# Nanobody substitutions at the helix and strand edge of a CRM domain

The surface covered by the nanobody consisted of a glutamate-rich helix, the exposed edge of a neighbouring β-strand and the loops around them. It belonged to a CRM domain-containing protein from Desulfurococcaceae. All structures were computed, and every statement about binding rests on a prediction for the interface, not on a measurement.

Target sequence: MRVDEEVHDKGIRERIKARIAGKTDLQLGKNGLTQGFIDEVKLRLEKHGVVKIRVLKSFRSNYTGDLEELAERIAGLSGGRVYEVRGFTITLVATPRREGEGRPG

Starting nanobody: EVQLVESGGGLVQPGGSLTLSCAASRFTFTDYLMAWYRQAPGKKRELVAGIYIKGSARYDDSVKGRFTISRDNAKNSVYLQMNSLRAEDTAVYYCARSRVLLTPGDVDVWGQGTLVTVSS

Here is the predicted structure of the unmutated complex.
Amino acid sequence: MRVDEEVHDKGIRERIKARIAGKTDLQLGKNGLTQGFIDEVKLRLEKHGVVKIRVLKSFRSNYTGDLEELAERIAGLSGGRVYEVRGFTITLVATPRREGEGRPG
Amino acid sequence: EVQLVESGGGLVQPGGSLTLSCAASRFTFTDYLMAWYRQAPGKKRELVAGIYIKGSARYDDSVKGRFTISRDNAKNSVYLQMNSLRAEDTAVYYCARSRVLLTPGDVDVWGQGTLVTVSS
Repeated sequence: MRVDEEVHDKGIRERIKARIAGKTDLQLGKNGLTQGFIDEVKLRLEKHGVVKIRVLKSFRSNYTGDLEELAERIAGLSGGRVYEVRGFTITLVATPRREGEGRPG
Repeated sequence: EVQLVESGGGLVQPGGSLTLSCAASRFTFTDYLMAWYRQAPGKKRELVAGIYIKGSARYDDSVKGRFTISRDNAKNSVYLQMNSLRAEDTAVYYCARSRVLLTPGDVDVWGQGTLVTVSS
């Protein structure tokens, strides 16, 4: 881990606040959870620290789980964390930098 | 050292209420998913409720409408309000920290547990 990465990045939190008020970034539709979709999620997490996903009716009509399960699946595949699930919108954020908590022993 | 300390467990009659508390220390609380799990004798440890970073929540179907999870970022605390308690809610309740998923396999810090007994 580089020295400059040890500084807490307040810019990520500010980008999250600004992005949360904005429009959805990606739409999850009839093609589902393709590798291409997951790659787009990863890219936006790397670039912006946050991604908003709208789950379209064309996906939902064939999906039997709840949206929280879907959000956690996308987070697991993309390396993000679930920030919020509200309505048919899932917001993921980048995984936090490791803190000064104890290392696994 | 990262710590999660549960409190609020006890003996309560059916239909009663309890509030469980979990005090977190030595990590950036607002960066993590938090959850309550429970383990009854002879059963697996299972998710009761989880709370995402913004405060939206996920519940096991058996507790929806009766339990409410919440977080207080100023106090680095997670709460579980348990109403309309039933005998099948009897278990040891564990506070948990997760990085990505609300599953036992993604929990990286467990509390010591607090016993809740629902009995007449």

Residues are numbered sequentially along each chain, without an antibody numbering scheme. All substitutions were in the nanobody, and each mutant was compared with its parent, the best design up to that point.

## The strand edge

K54G removed a CDR2 side chain that lay against target Y83 and E84, at a position hydrogen-bonded to Y83 main chain to main chain. Predicted binding was greatly improved, and the mutant became the parent. G54 kept the backbone bond, and binder S56 came to rest against E84. Glycine's small size and flexibility may have let the loop fit the strand more easily.

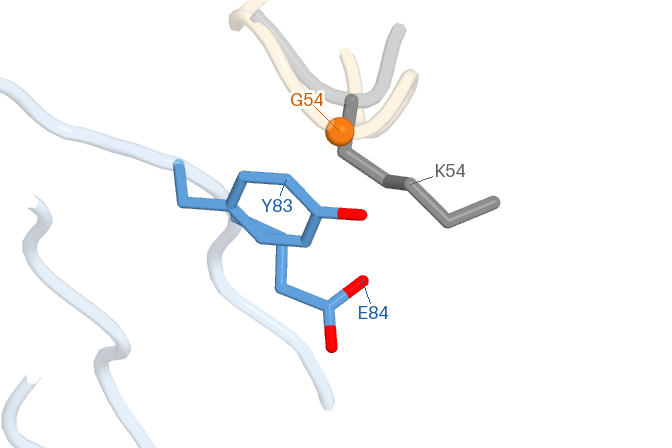
K54G beside target Y83 and E84, with the old side chain in gray, the new residue in orange and target residues in blue. Here and below, any dashes link polar atoms that lie close in one sampled model; the text goes by what most predictions agree on, which may be fewer bonds.

In CDR1, L33N replaced a leucine that only grazed target V82. The mutant was more likely to bind, by the model, and N33 was carried forward with G54. The asparagine hydrogen-bonded to the V82 backbone, probably satisfying a polar group that leucine could not. Elsewhere, binder L101 gained contact with target A75 and G76, and binder K64 replaced R58 as the salt-bridge partner of target D66.

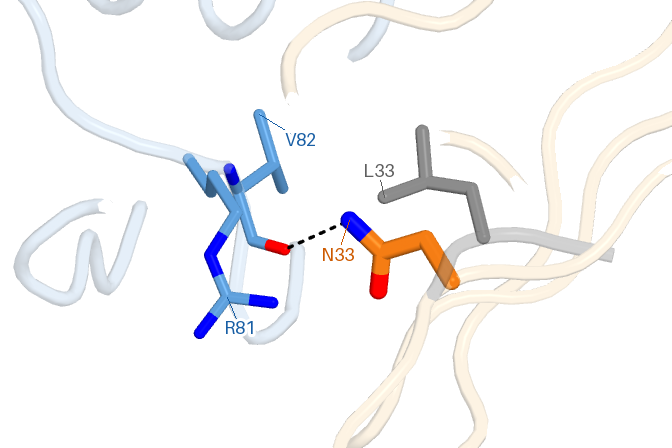
L33N with target R81 and V82.

## The CDR3 and CDR1 margins

V100S changed a CDR3 valine that lightly brushed target G80, R81 and T95. It was predicted to be severely damaging. The serine hydrogen-bonded to target E72 in a shifted pose, and binder L101 lost its packing against A75 and G76. The new bond may have come at the cost of the loop's fit on the helix.

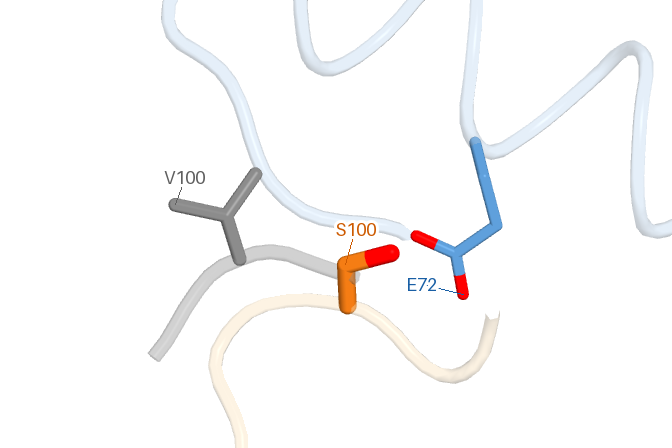
V100S with target E72, the parent overlaid on the mutant's pose.

T28N altered a CDR1 threonine in marginal contact with target R13. Predicted binding was essentially unchanged, and the parent was retained. N28 formed a hydrogen bond to target E99, which probably added little at a peripheral site where water could compete.

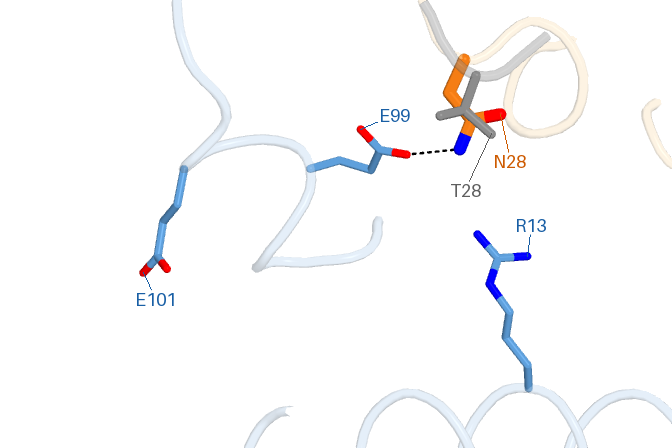
T28N with target R13, E99 and E101.

## Between helix and strand

Y52H replaced the CDR2 tyrosine that hydrogen-bonded to target E72 and lay against both E72 and V82. Predicted binding was sharply reduced. The model could not place the mutant reliably, so its contacts were unknown, but histidine may have been too short to link helix and strand.

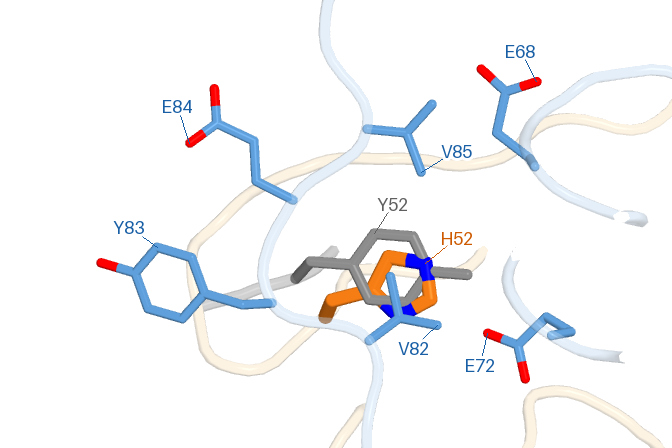
Y52H with target E68, E72 and V82 to V85.

N33S shortened the side chain that bonded to the backbone of target V82. By the model, this mutant was less likely to bind. Serine made only faint contact with V82, suggesting that polarity was insufficient without the reach of asparagine.

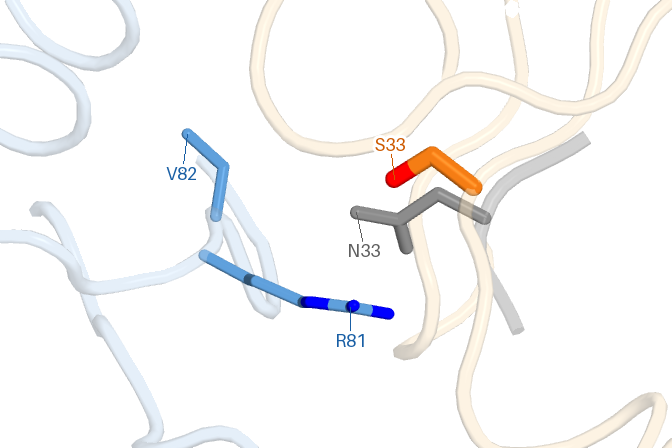
N33S with target R81 and V82.

N33W exchanged the same partner of the V82 backbone for an indole ring. The substitution was predicted to be highly damaging. No dependable complex emerged, plausibly because tryptophan was too bulky to sit so close to the strand.

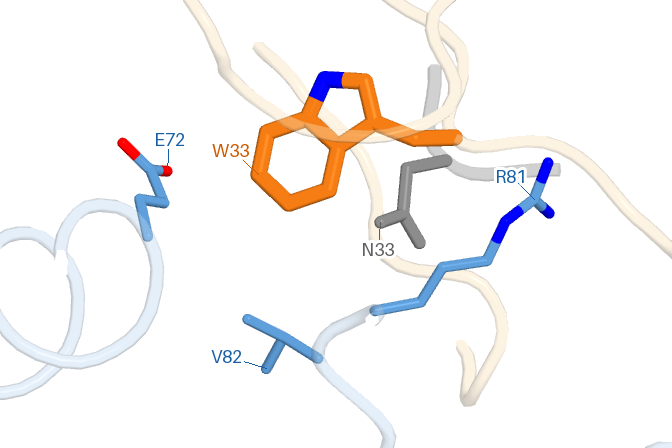
N33W with target E72, R81 and V82.

N33I/G54Q/L102K altered the residues bonded to the backbones of target V82 and Y83, along with a CDR3 leucine that held target E72 through packing and a main-chain hydrogen bond. The model rated the mutant far less likely to bind and left its placement uncertain. Isoleucine could not supply the side-chain bond of N33, although the three effects were not separable.

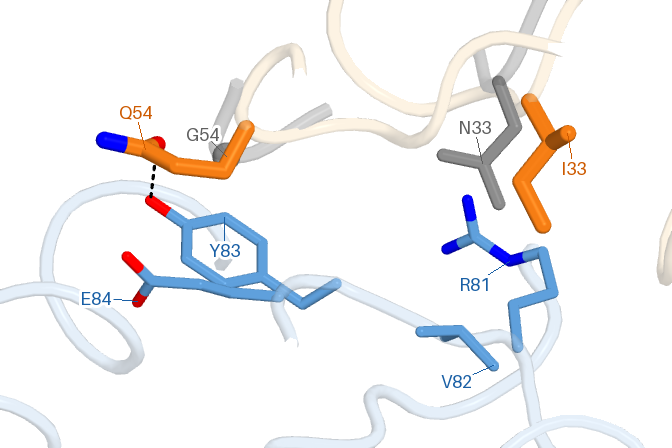
G54Q and N33I with target R81 to E84.

N33W/Y52L/V100S changed all three loops, at residues that met target V82, E72 and, lightly, the region around G80. Predicted binding was greatly reduced, and no reliable pose was found. Both N33W and V100S had been strongly unfavorable alone, so the contribution of Y52L remained unknown.

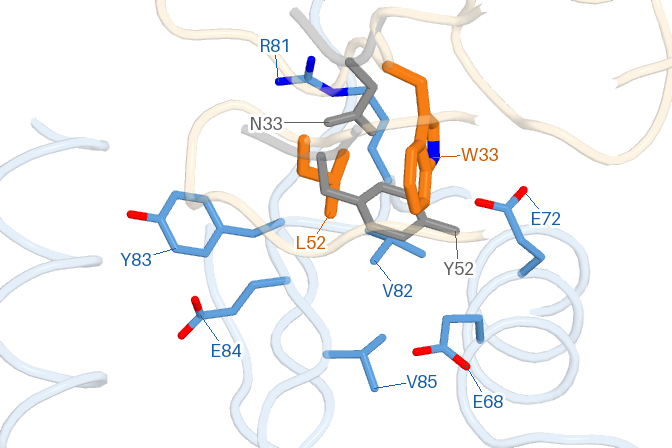
Y52L and N33W overlaid on the parent's pose, near target E68, E72 and R81 to V85.

Y52R put a positive charge in place of the ring spanning target E72 and V82. This mutant was much less likely to bind, by the model, which gave no trustworthy arrangement of the chains. A charge complementary to the helix apparently could not replace the aromatic packing.

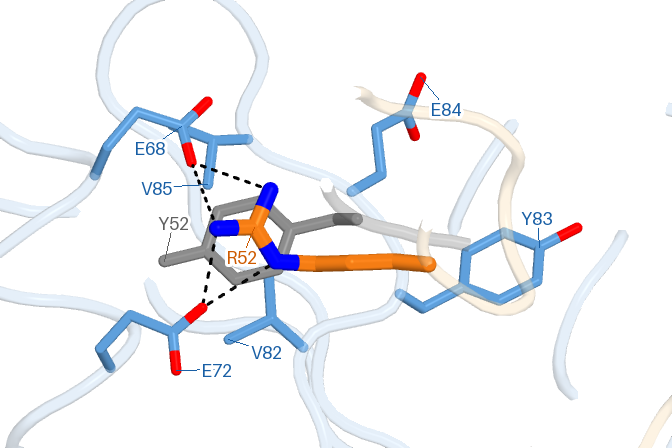
Y52R with target E68, E72 and V82 to V85.

D31I/N33Y/S56T affected three residues bonded to the target strand, at R81, V82 and V85 respectively. Binder D31 also formed a salt bridge with target R13, and S56 rested against target E84 and V85. The combination was predicted to be very damaging, and its contacts could not be assigned. Crowding by Y33 would be consistent with N33W, but that substitution was not isolated.

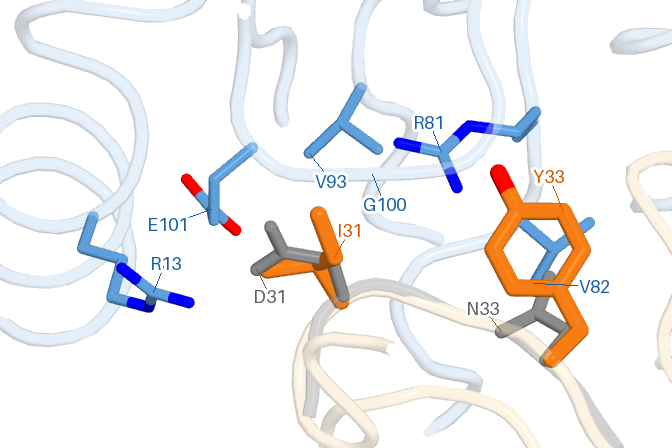
D31I and N33Y overlaid on the parent's pose, near target R13, R81 and V82.

Y52W enlarged the ring that contacted target E72 and V82. Predicted binding was reduced, though less than with histidine or arginine. Tryptophan kept a hydrogen bond to E72 and also reached target E68 and V85, but the nanobody moved, breaking the links from binder N33 to V82 and binder D31 to target R13. The larger ring seemed to preserve the local role at its neighbours' expense.

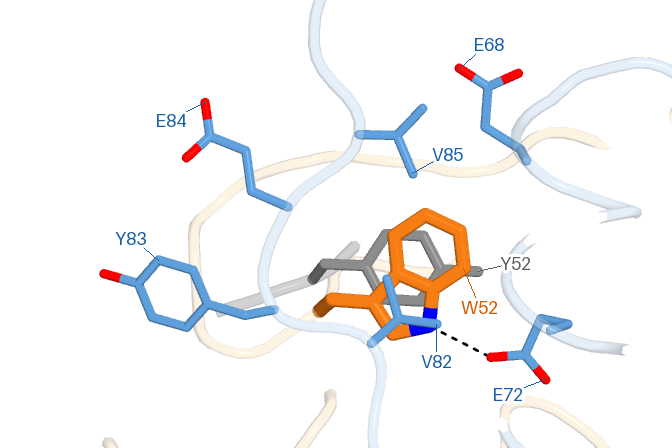
Y52W with target E68, E72 and V82 to V85.

## The charged flanks and adjoining loops

R58V replaced a CDR2 arginine that lay along target E68 and E72 and formed a salt bridge with E72. Predicted binding fell steeply. Valine touched only E68, and in the altered pose binder D31 and K64 lost their salt bridges too. The acidic helix probably favored a long, positive side chain here.

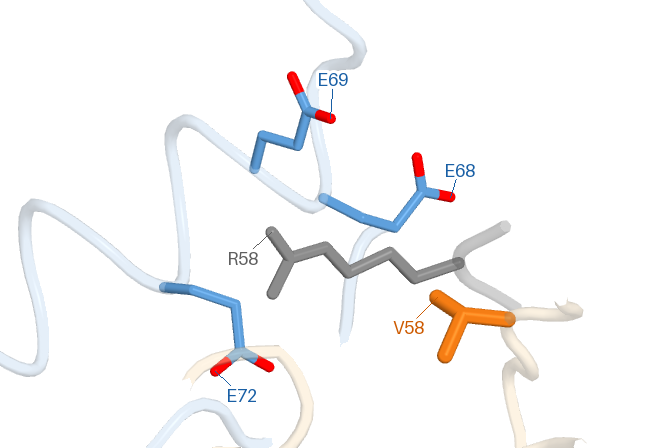
R58V with target E68, E69 and E72.

D31L removed the CDR1 charge paired with target R13, at a residue whose backbone bonded to target R81. The model judged the mutant less likely to bind. Leucine kept the backbone bond and leaned on target D9 and R13, packing that apparently did not repay the lost salt bridge.

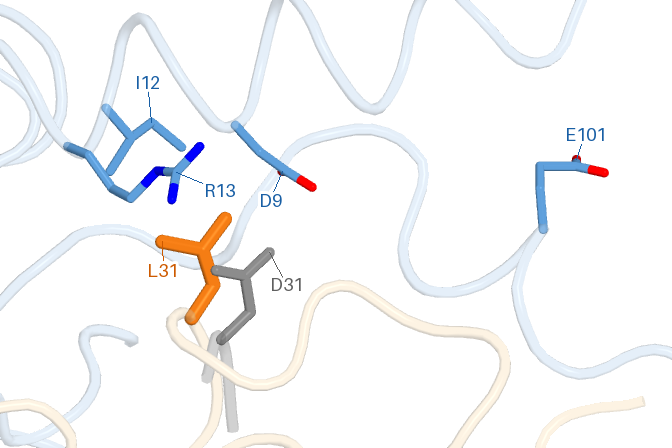
D31L with target D9, I12 and R13.

D31I/N33T/Y52F replaced the side chains that made polar contacts with target R13, the V82 backbone and E72. Together they were predicted to be strongly damaging. The pose changed, leaving I31 against target D9 and P96, T33 scarcely reaching V82, and F52 against E68 and V82. Losing all three polar contacts probably outweighed this packing, though their individual costs were unresolved.

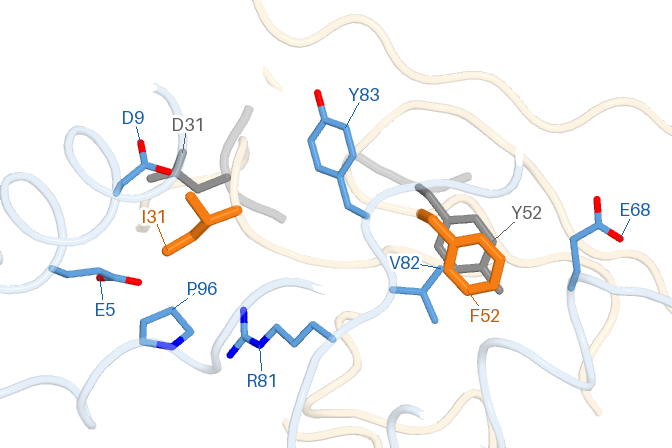
D31I and Y52F with target D9, E68, R81, V82 and P96.

D31I/R58K/V100R changed the salt-bridge partners of target R13 and E72, plus the valine that skimmed target G80, R81 and T95. Predicted binding was improved, and this mutant became the parent. In a shifted pose, R100 hydrogen-bonded to the backbones of target A75 and G80 and lay across G79, G80, R81 and T95. K58 formed a salt bridge with target E69, while I31 met target D9 and kept the backbone bond to R81. Arginine's reach to the end of the helix may have offset the lost R13 pairing, but no substitution could be credited alone.

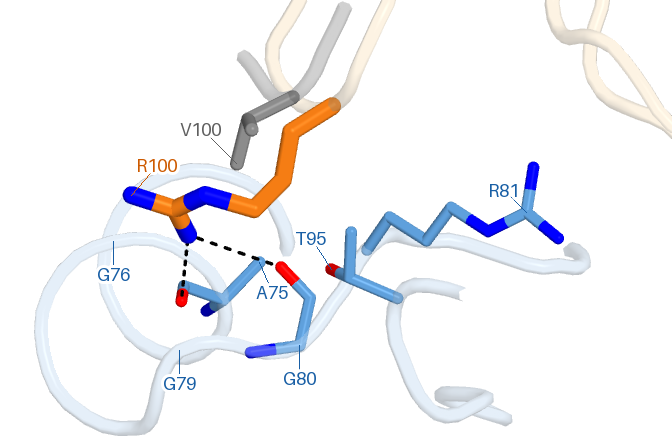
V100R with target A75, G76, G79 to R81 and T95.

Y52K/G54V/R100Y replaced the tyrosine against target E72, V82 and Y83, the glycine bonded to Y83, and the arginine bonded to A75 and G80. By the model, the mutant was far less likely to bind. No credible pose was available to explain the result, although removing the ring at position 52 had also been unfavorable in Y52R.

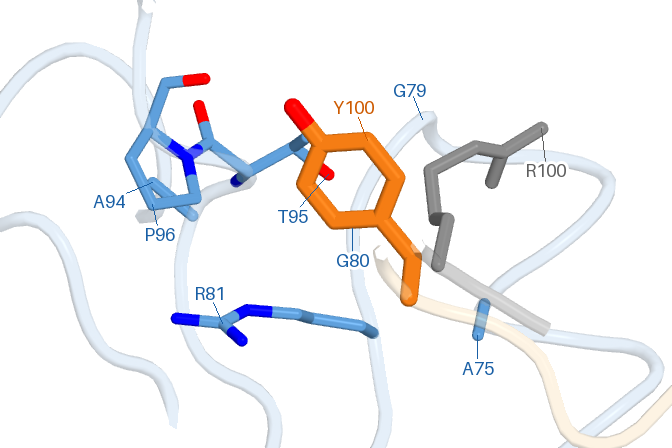
R100Y overlaid on the parent's pose, near target A75, G79 to R81 and T95.

## The whole interface

The best design carried D31I/L33N/K54G/R58K/V100R, and its predicted binding was greatly improved over the start.

Final nanobody: EVQLVESGGGLVQPGGSLTLSCAASRFTFTIYNMAWYRQAPGKKRELVAGIYIGGSAKYDDSVKGRFTISRDNAKNSVYLQMNSLRAEDTAVYYCARSRRLLTPGDVDVWGQGTLVTVSS

Its interface was modelled with confidence. At the rim, binder Y32 hydrogen-bonded to target R98 and framework K64 paired with target D66, although binder D61 placed a like charge near that same aspartate.

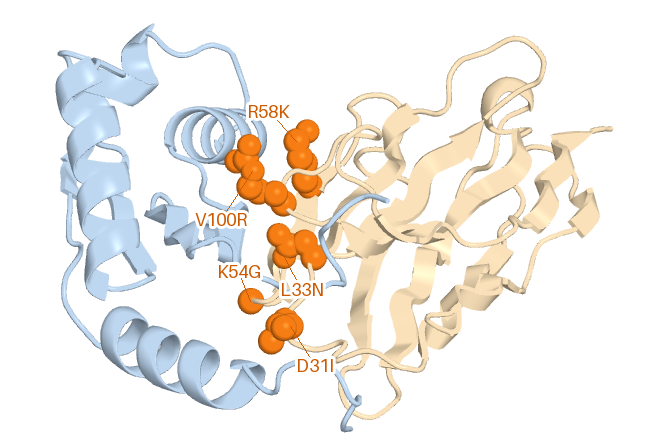
The final complex, with the target in pale blue, the nanobody in pale orange and side chains that differ from the start as orange spheres.

Along the target strand, the predictions favored hydrogen bonds to the backbone: asparagine at binder position 33 for V82, glycine at 54 for Y83, and serine at 56, never varied alone, for V85. At the acidic helix, they favored tyrosine at 52, combining ring packing with a bond to E72, and a long, positive residue at 58. Binder L101 and L102 covered the helix, and arginine at 100 reached the backbone at its end, though R100 was supported only together with I31 and K58.

The predictions argued against shortening N33 or making it bulky, against every tested replacement of Y52, and against valine at 58, serine at 100 or leucine at 31. Added contacts were not favored in themselves, particularly when they displaced the nanobody's existing hold on the strand or helix.